How can a small helical protein grip a surface that mixes charged side chains with oily ones? This site on a lysozyme from Gammaproteobacteria sets arginines and acids beside tryptophans and a glycine-rich loop, and burying a polar group without a partner carries a cost.

Target sequence: MNGTLRQKLIMSAGGGAMAVAMVLIPSFEGLRLRPYKDVAGVTTVCYGHTGKDIQWDKIYTKAECDALLEKDLAIVAKGVDRLIRTDIPVYTRGALYSFVYNTGLGAFSRSTLLRKLNAGDRAGACGEMKRWVFAGGKPWKGLMTRREIEEIVCHGTL

Starting binder, a 63-residue minibinder: SAAEEDERLKRELRKVEREHKRAVRKVEASGGKDLEEEERKNSLWNGIKYLRKELAERALAAQ

Backbone model:
């Protein structure tokens, strides 16, 4: 992970897991101020926000995109916090918010990662993140890079 | 080239979509009880979302 991202993550920890995730997610997600449709026709804007609230003809500001991310992330954080049954460090929780923002709460709730985490095996749980880089039988570089950074943060070894 | 990369990503997306369809059917056939296949299905879906976004981003960058 580059030095700028590392410094931002170190400085963010005082703001808690939400602050850590608010640093992580924009480093992986592109920022698009104008709504667009992906190849499946899903309307998307900002840092990957989707939903019926999107105003197709609007050009969003960065502040509006940050607010949408905070709102989406608050939903993710609430779901993740309900599922975790053990005490975990702030970096681990922040990495999980970023991971679940990308992979989905439903997938997380049924994951080997969550089972290991709730069994007290935090290192093993963090190690599960690297398995979420495959499409078919092939790892994808963009997912590999994201999962590598999230795993480092999950371990707290910045 | 950019055109060659786009075509490669489209081929991989079609491949992953077929694999995901098969995983969905296997999970349904198990009544949702095959947790290993459920996890594979969800990982494939994550890969589909990634490839769809990559193709969309590349199309926007070409404008």
């Amino acid at each position: 992970m580059n030095g700028t991202l590392r410094q931002k993550l170190i400085m963010s920890a005082g703001g808690g897991a939400m602050a850590v995730a608010m640093v992580l997610i924009p480093s992986f997600e592109g920022l698009r101020l104008r709504p667009y449709k992906d190849v499946a026709g899903v309307t998307t804007v900002c840092y990957g926000h989707t939903g019926k609230d999107i105003q197709w003809d609007k050009i969003y500001t960065k502040a509006e995109c940050d607010a949408l991310l905070e709102k989406d992330l608050a939903i993710v954080a609430k779901g993740v916090d309900r599922l975790i049954r053990t005490d975990i460090p702030v970096y681990t929780r922040g990495a999980l918010y970023s991971f679940v923002y990308n992979t989905g709460l439903g997938a997380f709730s049924r994951s080997t990662l969550l089972r290991k985490l709730n069994a007290g095996d935090r290192a093993g749980a963090c190690g599960e993140m690297k398995r979420w880089v495959f499409a078919g039988g092939k790892p994808w570089k963009g997912l590999m890079t994201r999962r590598e950074i999230e795993e480092i943060v999950c371990h707290g070894t910045l | 080239s950019a055109a060659e990369e786009d075509e490669r990503l489209k081929r991989e997306l079609r491949k992953v979509e077929r694999e995901h369809k098969r995983a969905v059917r296997k999970v349904e056939a198990s009544g949702g009880k095959d947790l290993e296949e459920e996890e594979r299905k969800n990982s494939l879906w994550n890969g589909i979302k990634y490839l769809r976004k990559e193709l969309a981003e590349r199309a926007l960058a070409a404008q």

All structures and binding outcomes here are computational estimates, and none has been measured. Each variant is built on the best design so far and compared with it. Mutations are always in the binder.

## Positions 46 and 56

What happens with Asn46 to Phe and Ala56 to Gly, both in the second helix?

Prediction: The modelled interface improves greatly, and both mutations are kept. Asn46 hydrogen-bonds to target Asn102, whereas Phe46 nestles against target Asn102, Thr103, Trp132 and Leu143, plausibly filling a partly oily pocket. Gly56 largely gives up alanine's contact with target Tyr36 and Asp38. This variant cannot divide the credit.

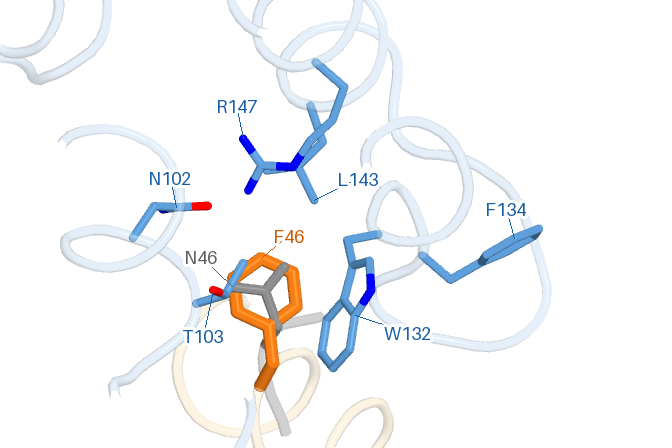
Asn46 to Phe near target Asn102, Trp132 and Leu143, with the old side chain gray, the new orange and target residues blue. The close-ups each come from a single predicted structure, whose polar contacts are dashed; only those that persist from model to model count as bonds in the text.

## Positions 13 and 38

How do Leu13 to Glu and Glu38 to Arg fare?

Prediction: They are very damaging, leaving no reliable docked structure. Leu13, in the first helix, only grazes target Val39. Glu38 forms a salt bridge with target Arg110, so reversing its charge may cause repulsion.

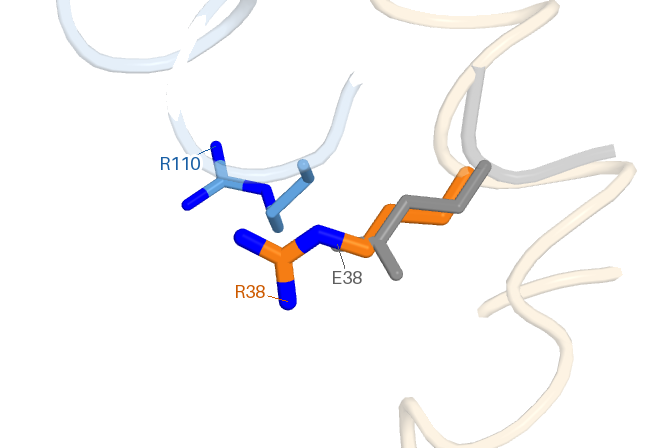
Glu38 to Arg beside target Arg110, overlaid on the earlier pose.

## Positions 38 and 50

What about Glu38 to Trp with Tyr50 to Val?

Prediction: The modelled interface deteriorates sharply, and the binder's placement becomes uncertain. Tryptophan cannot replace the salt bridge to target Arg110, and valine is probably too short to cover target Ala135, Trp140 and Leu143 as Tyr50 does.

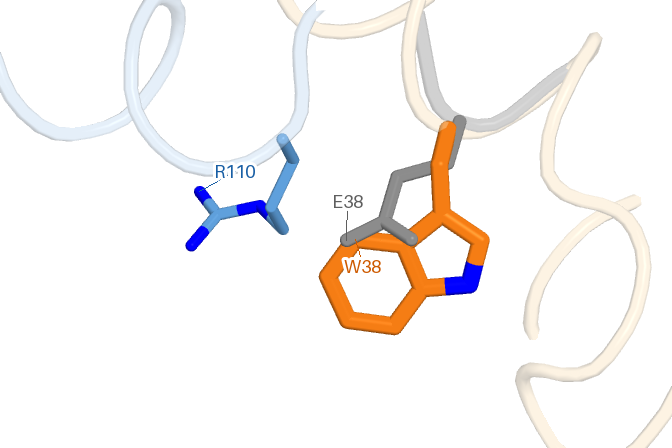
Glu38 to Trp beside target Arg110, overlaid on the earlier pose.

## Position 57

What does Glu57 to Ile do?

Prediction: It is predicted to boost binding and is carried forward. Glu57 hydrogen-bonds to target Tyr36 and rests against it. Isoleucine keeps only the packing, suggesting that a nonpolar neighbour suits this ring better.

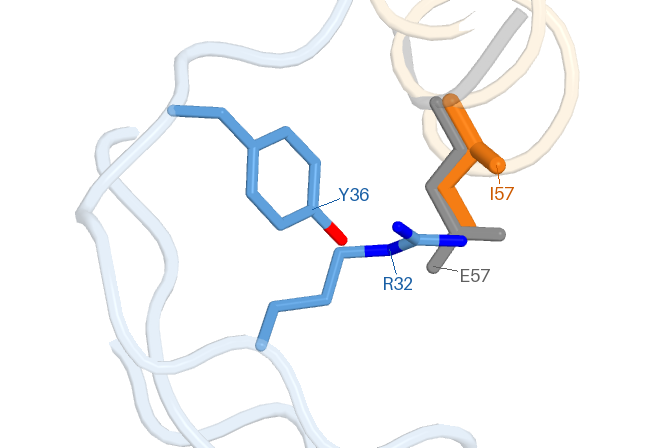
Glu57 to Ile near target Arg32 and Tyr36.

## Positions 12, 42 and 43

What follows from Glu12 to Arg, Asn42 to Asp and Ser43 to Arg?

Prediction: The set is advantageous, and all three stay. Asp42 remains against target Ala107 and gains a salt bridge to target Arg110, while binder Glu38 loses its own. Arg12 trades a hydrogen bond to target Gly137 for contact with target Lys138. Arg43 reaches target Arg131 as well as Trp132. Both new arginines approach positive charges, so packing may offset repulsion.

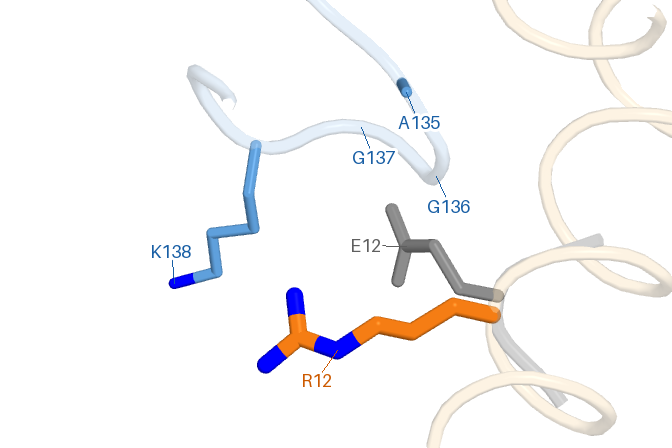
Glu12 to Arg along target Gly136, Gly137 and Lys138.

## Positions 12 and 46

How does the binder take Arg12 to Phe and Phe46 to Met?

Prediction: The modelled interface deteriorates. Phe12 loses touch with target Gly136, and Met46 with target Asn102 and Leu143. A flexible chain may fill that pocket less well than a ring.

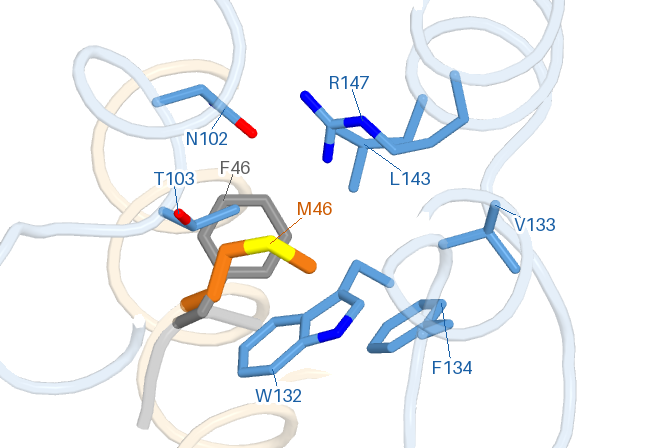
Phe46 to Met among target Asn102, Thr103, Trp132 and Leu143.

## Positions 39 and 42

What comes of Glu39 to Trp and Asp42 to Leu?

Prediction: They are severely damaging, and no convincing complex emerges. Glu39 hydrogen-bonds to the backbone and side chain of target Thr112 and pairs with target Arg131, while Asp42 pairs with target Arg110. Neither replacement can match those positive charges.

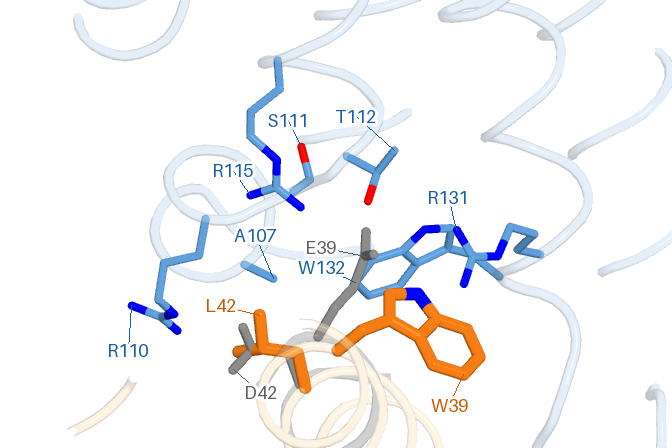
Glu39 to Trp and Asp42 to Leu near target Arg110, Thr112 and Arg131, overlaid on the earlier pose.

## Positions 12 and 43

What is the effect of Arg12 to Lys and Arg43 to Ser?

Prediction: The pair is predicted to diminish binding. Lys12 leaves target Lys138 and merely brushes Gly136, and Ser43 touches target Trp132 but no longer Arg131. Lost packing seems to outweigh the relief from like charges.

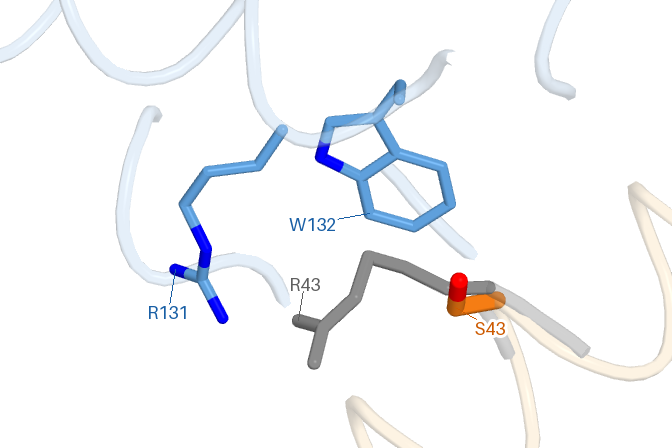
Arg43 to Ser near target Arg131 and Trp132.

## Positions 43 and 53

Where do Arg43 to Trp and Lys53 to Ile lead?

Prediction: They are tolerated, with little change, and are not adopted. Trp43 hydrogen-bonds to the backbone of target Arg131 and lies against Trp132 and Phe134. Ile53 loses most of lysine's contact with target Tyr36, so gain and loss may cancel.

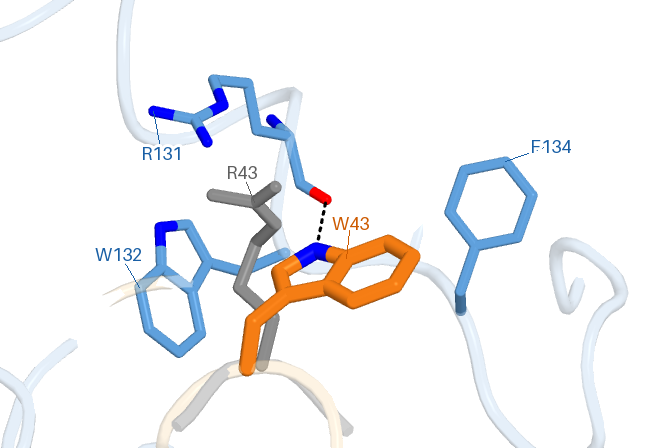
Arg43 to Trp near target Arg131, Trp132 and Phe134.

## Positions 9 and 52

How about Leu9 to Phe with Arg52 to Ile?

Prediction: The modelled interface deteriorates greatly. Phe9 still meets target Trp140. Ile52 still meets target Asp38, Val39 and Ala40, but the backbone hydrogen bond to Val39 disappears. Binder Lys53, Glu54 and Ile57 also lose contacts, which may reflect a shifted helix.

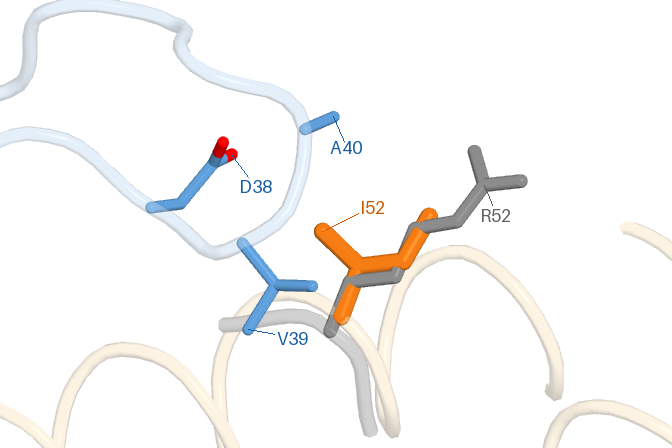
Arg52 to Ile beside target Asp38, Val39 and Ala40.

## Positions 9 and 39

What do Leu9 to Ile and Glu39 to Asp bring?

Prediction: They are predicted to diminish binding. Ile9 stays on target Trp140. Asp39 holds the backbone of target Thr112 but loses its side chain and the salt bridge to target Arg131, suggesting that reach matters as well as charge.

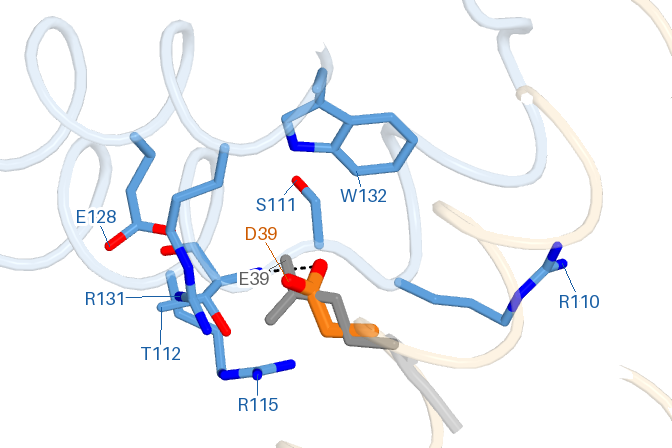
Glu39 to Asp near target Thr112 and Arg131.

## Position 46

What happens with Phe46 to Asn alone?

Prediction: This reversal is damaging. Asn46 hydrogen-bonds to target Asn102 and Arg147 but no longer packs against Trp132 or Leu143. The single mutation supports phenylalanine's contribution, probably through covering nonpolar surface.

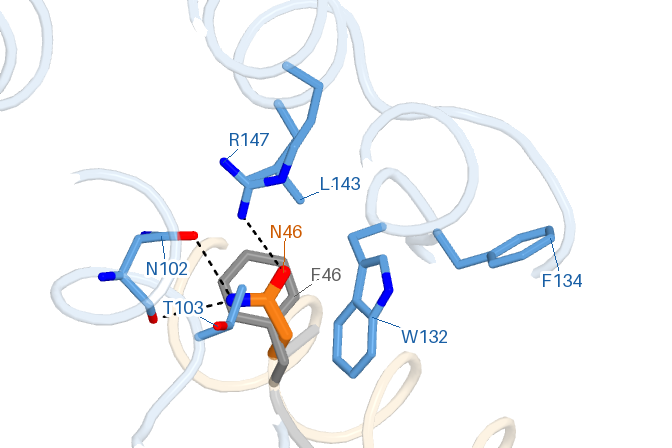
Phe46 to Asn among target Asn102, Trp132, Leu143 and Arg147.

## Positions 39 and 46

How do Glu39 to Asn and Phe46 to Leu compare?

Prediction: Modelled binding diminishes sharply. Asn39 retains hydrogen bonds to target Thr112 but, being neutral, forfeits the salt bridge to target Arg131. Leu46 keeps the ring's neighbours except target Asn102. Either loss could contribute.

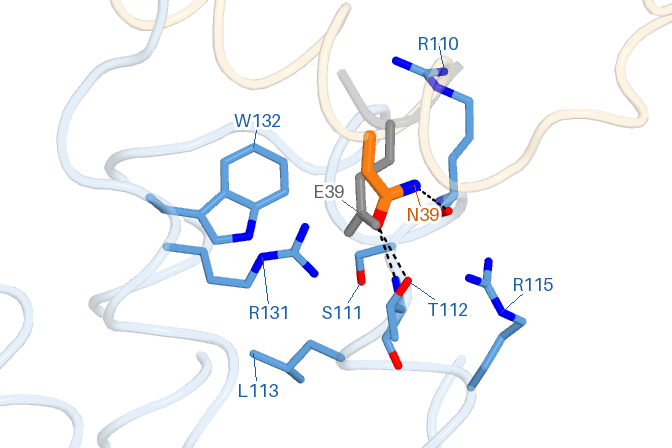
Glu39 to Asn near target Arg110, Thr112 and Arg131.

## Positions 13, 36 and 39

What results from Leu13 to Phe, Glu36 to Arg and Glu39 to Leu?

Prediction: The combination is highly damaging, with no dependable binding arrangement. Leu13 has little target contact to lose, but binder Glu36 and Glu39 both pair with target Arg131. Replacing them probably exchanges attraction for repulsion.

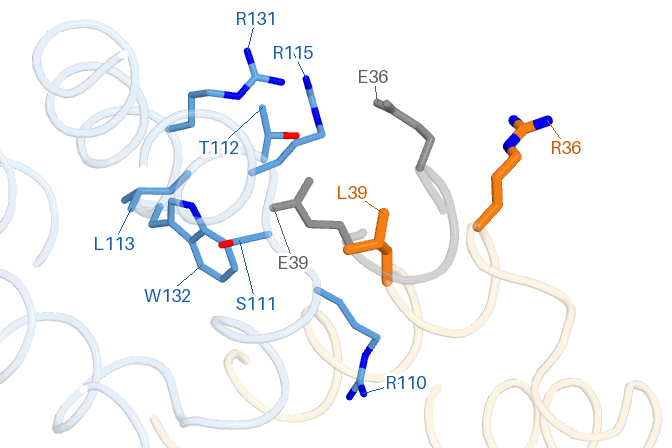
Glu39 to Leu and Glu36 to Arg near target Thr112, Arg115 and Arg131.

## Positions 39 and 42 again

What about Glu39 to Phe and Asp42 to Met?

Prediction: The modelled interface deteriorates drastically, and docking is again uncertain. These nonpolar side chains cannot reproduce the acids' bonds to target Arg110, Thr112 and Arg131, a likely cause.

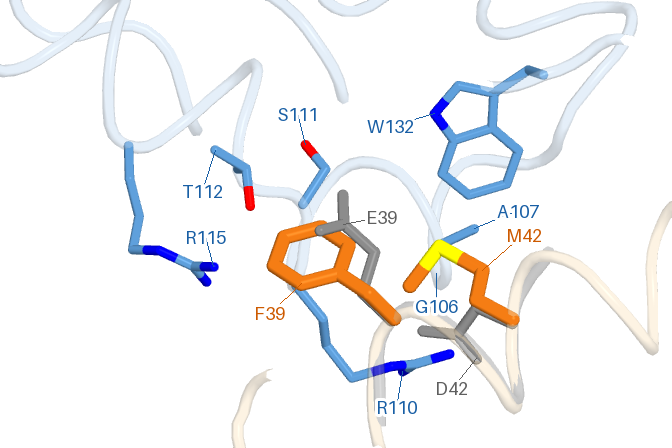
Glu39 to Phe and Asp42 to Met near target Arg110 and Thr112, overlaid on the earlier pose.

## Position 55

What does Leu55 to Gln change?

Prediction: It is predicted to diminish binding. Both side chains touch target Val39, but a polar amide is presumably a poorer partner for valine. Binder Glu54 also loses contact with target Trp140.

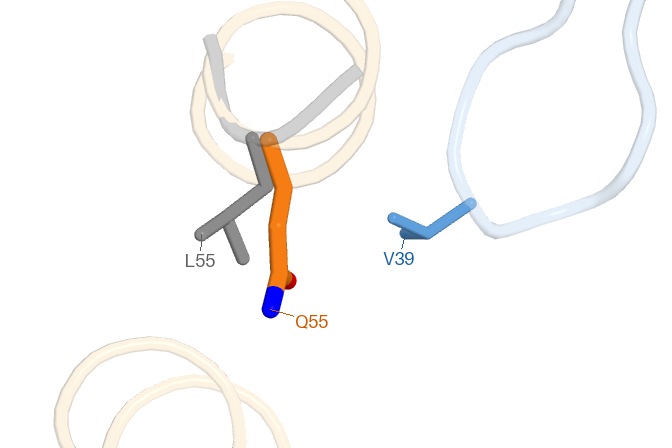
Leu55 to Gln beside target Val39.

## Position 35

How does Leu35 to Glu fare?

Prediction: It is tolerated without clear gain and is not kept. Both side chains only skim target Arg115, and the new acid forms no salt bridge.

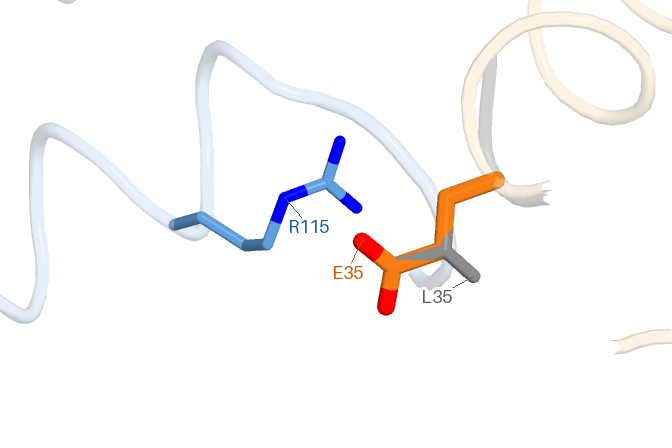
Leu35 to Glu near target Arg115.

## Positions 42, 53 and 55

What follows from Asp42 to Glu, Lys53 to Leu and Leu55 to Val?

Prediction: The modelled interface deteriorates. Glu42 still pairs with target Arg110, Leu53 still meets target Tyr36, and Val55 still meets target Val39. The contacts do not explain the decline.

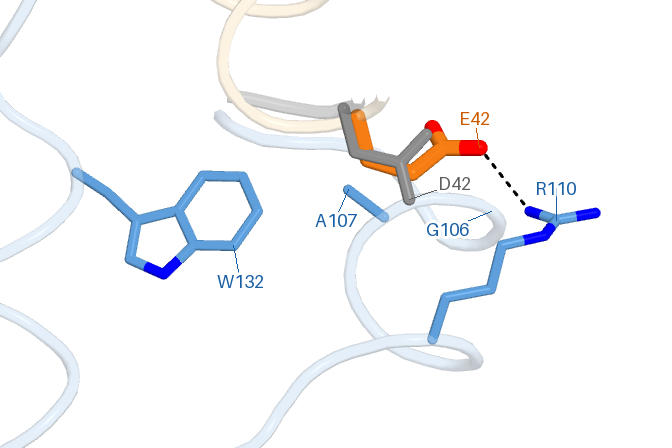
Asp42 to Glu near target Ala107 and Arg110.

## What the predictions favor

The best design carries Glu12 to Arg, Asn42 to Asp, Ser43 to Arg, Asn46 to Phe, Ala56 to Gly and Glu57 to Ile. Its interface is confidently modelled and predicted to be far better than the starting one.

Final sequence: SAAEEDERLKRRLRKVEREHKRAVRKVEASGGKDLEEEERKDRLWFGIKYLRKELGIRALAAQ

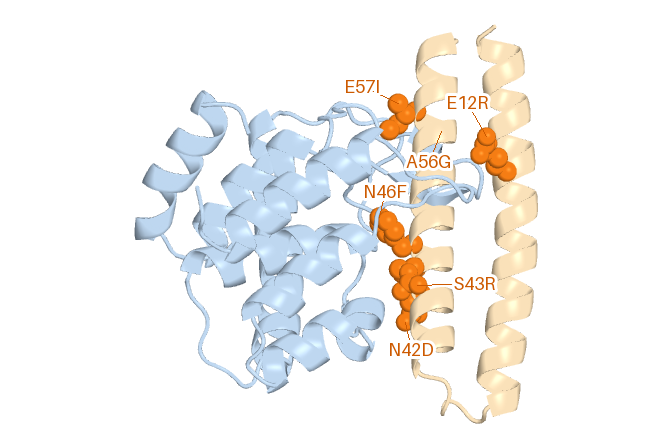
The final complex, with the target pale blue, the binder pale orange and side chains changed from the start as orange spheres.

The predictions favor a second helix that is acidic at one end and packs closely further along. Binder Glu36 and Glu39 pair with target Arg131, Glu39 also holds target Thr112, and Asp42 pairs with target Arg110. Phenylalanine at 46 fills the space by target Trp132 and Leu143, and nonpolar residues at 55 and 57 suit target Val39 and Tyr36. Single mutations support those last three choices.

Evidence from combined mutations favors keeping binder Glu38, Tyr50 and Arg52, with arginine at 12 and a large side chain at 43. Avoid removing the acids, shortening Glu39, or putting a polar amide at 46 or 55.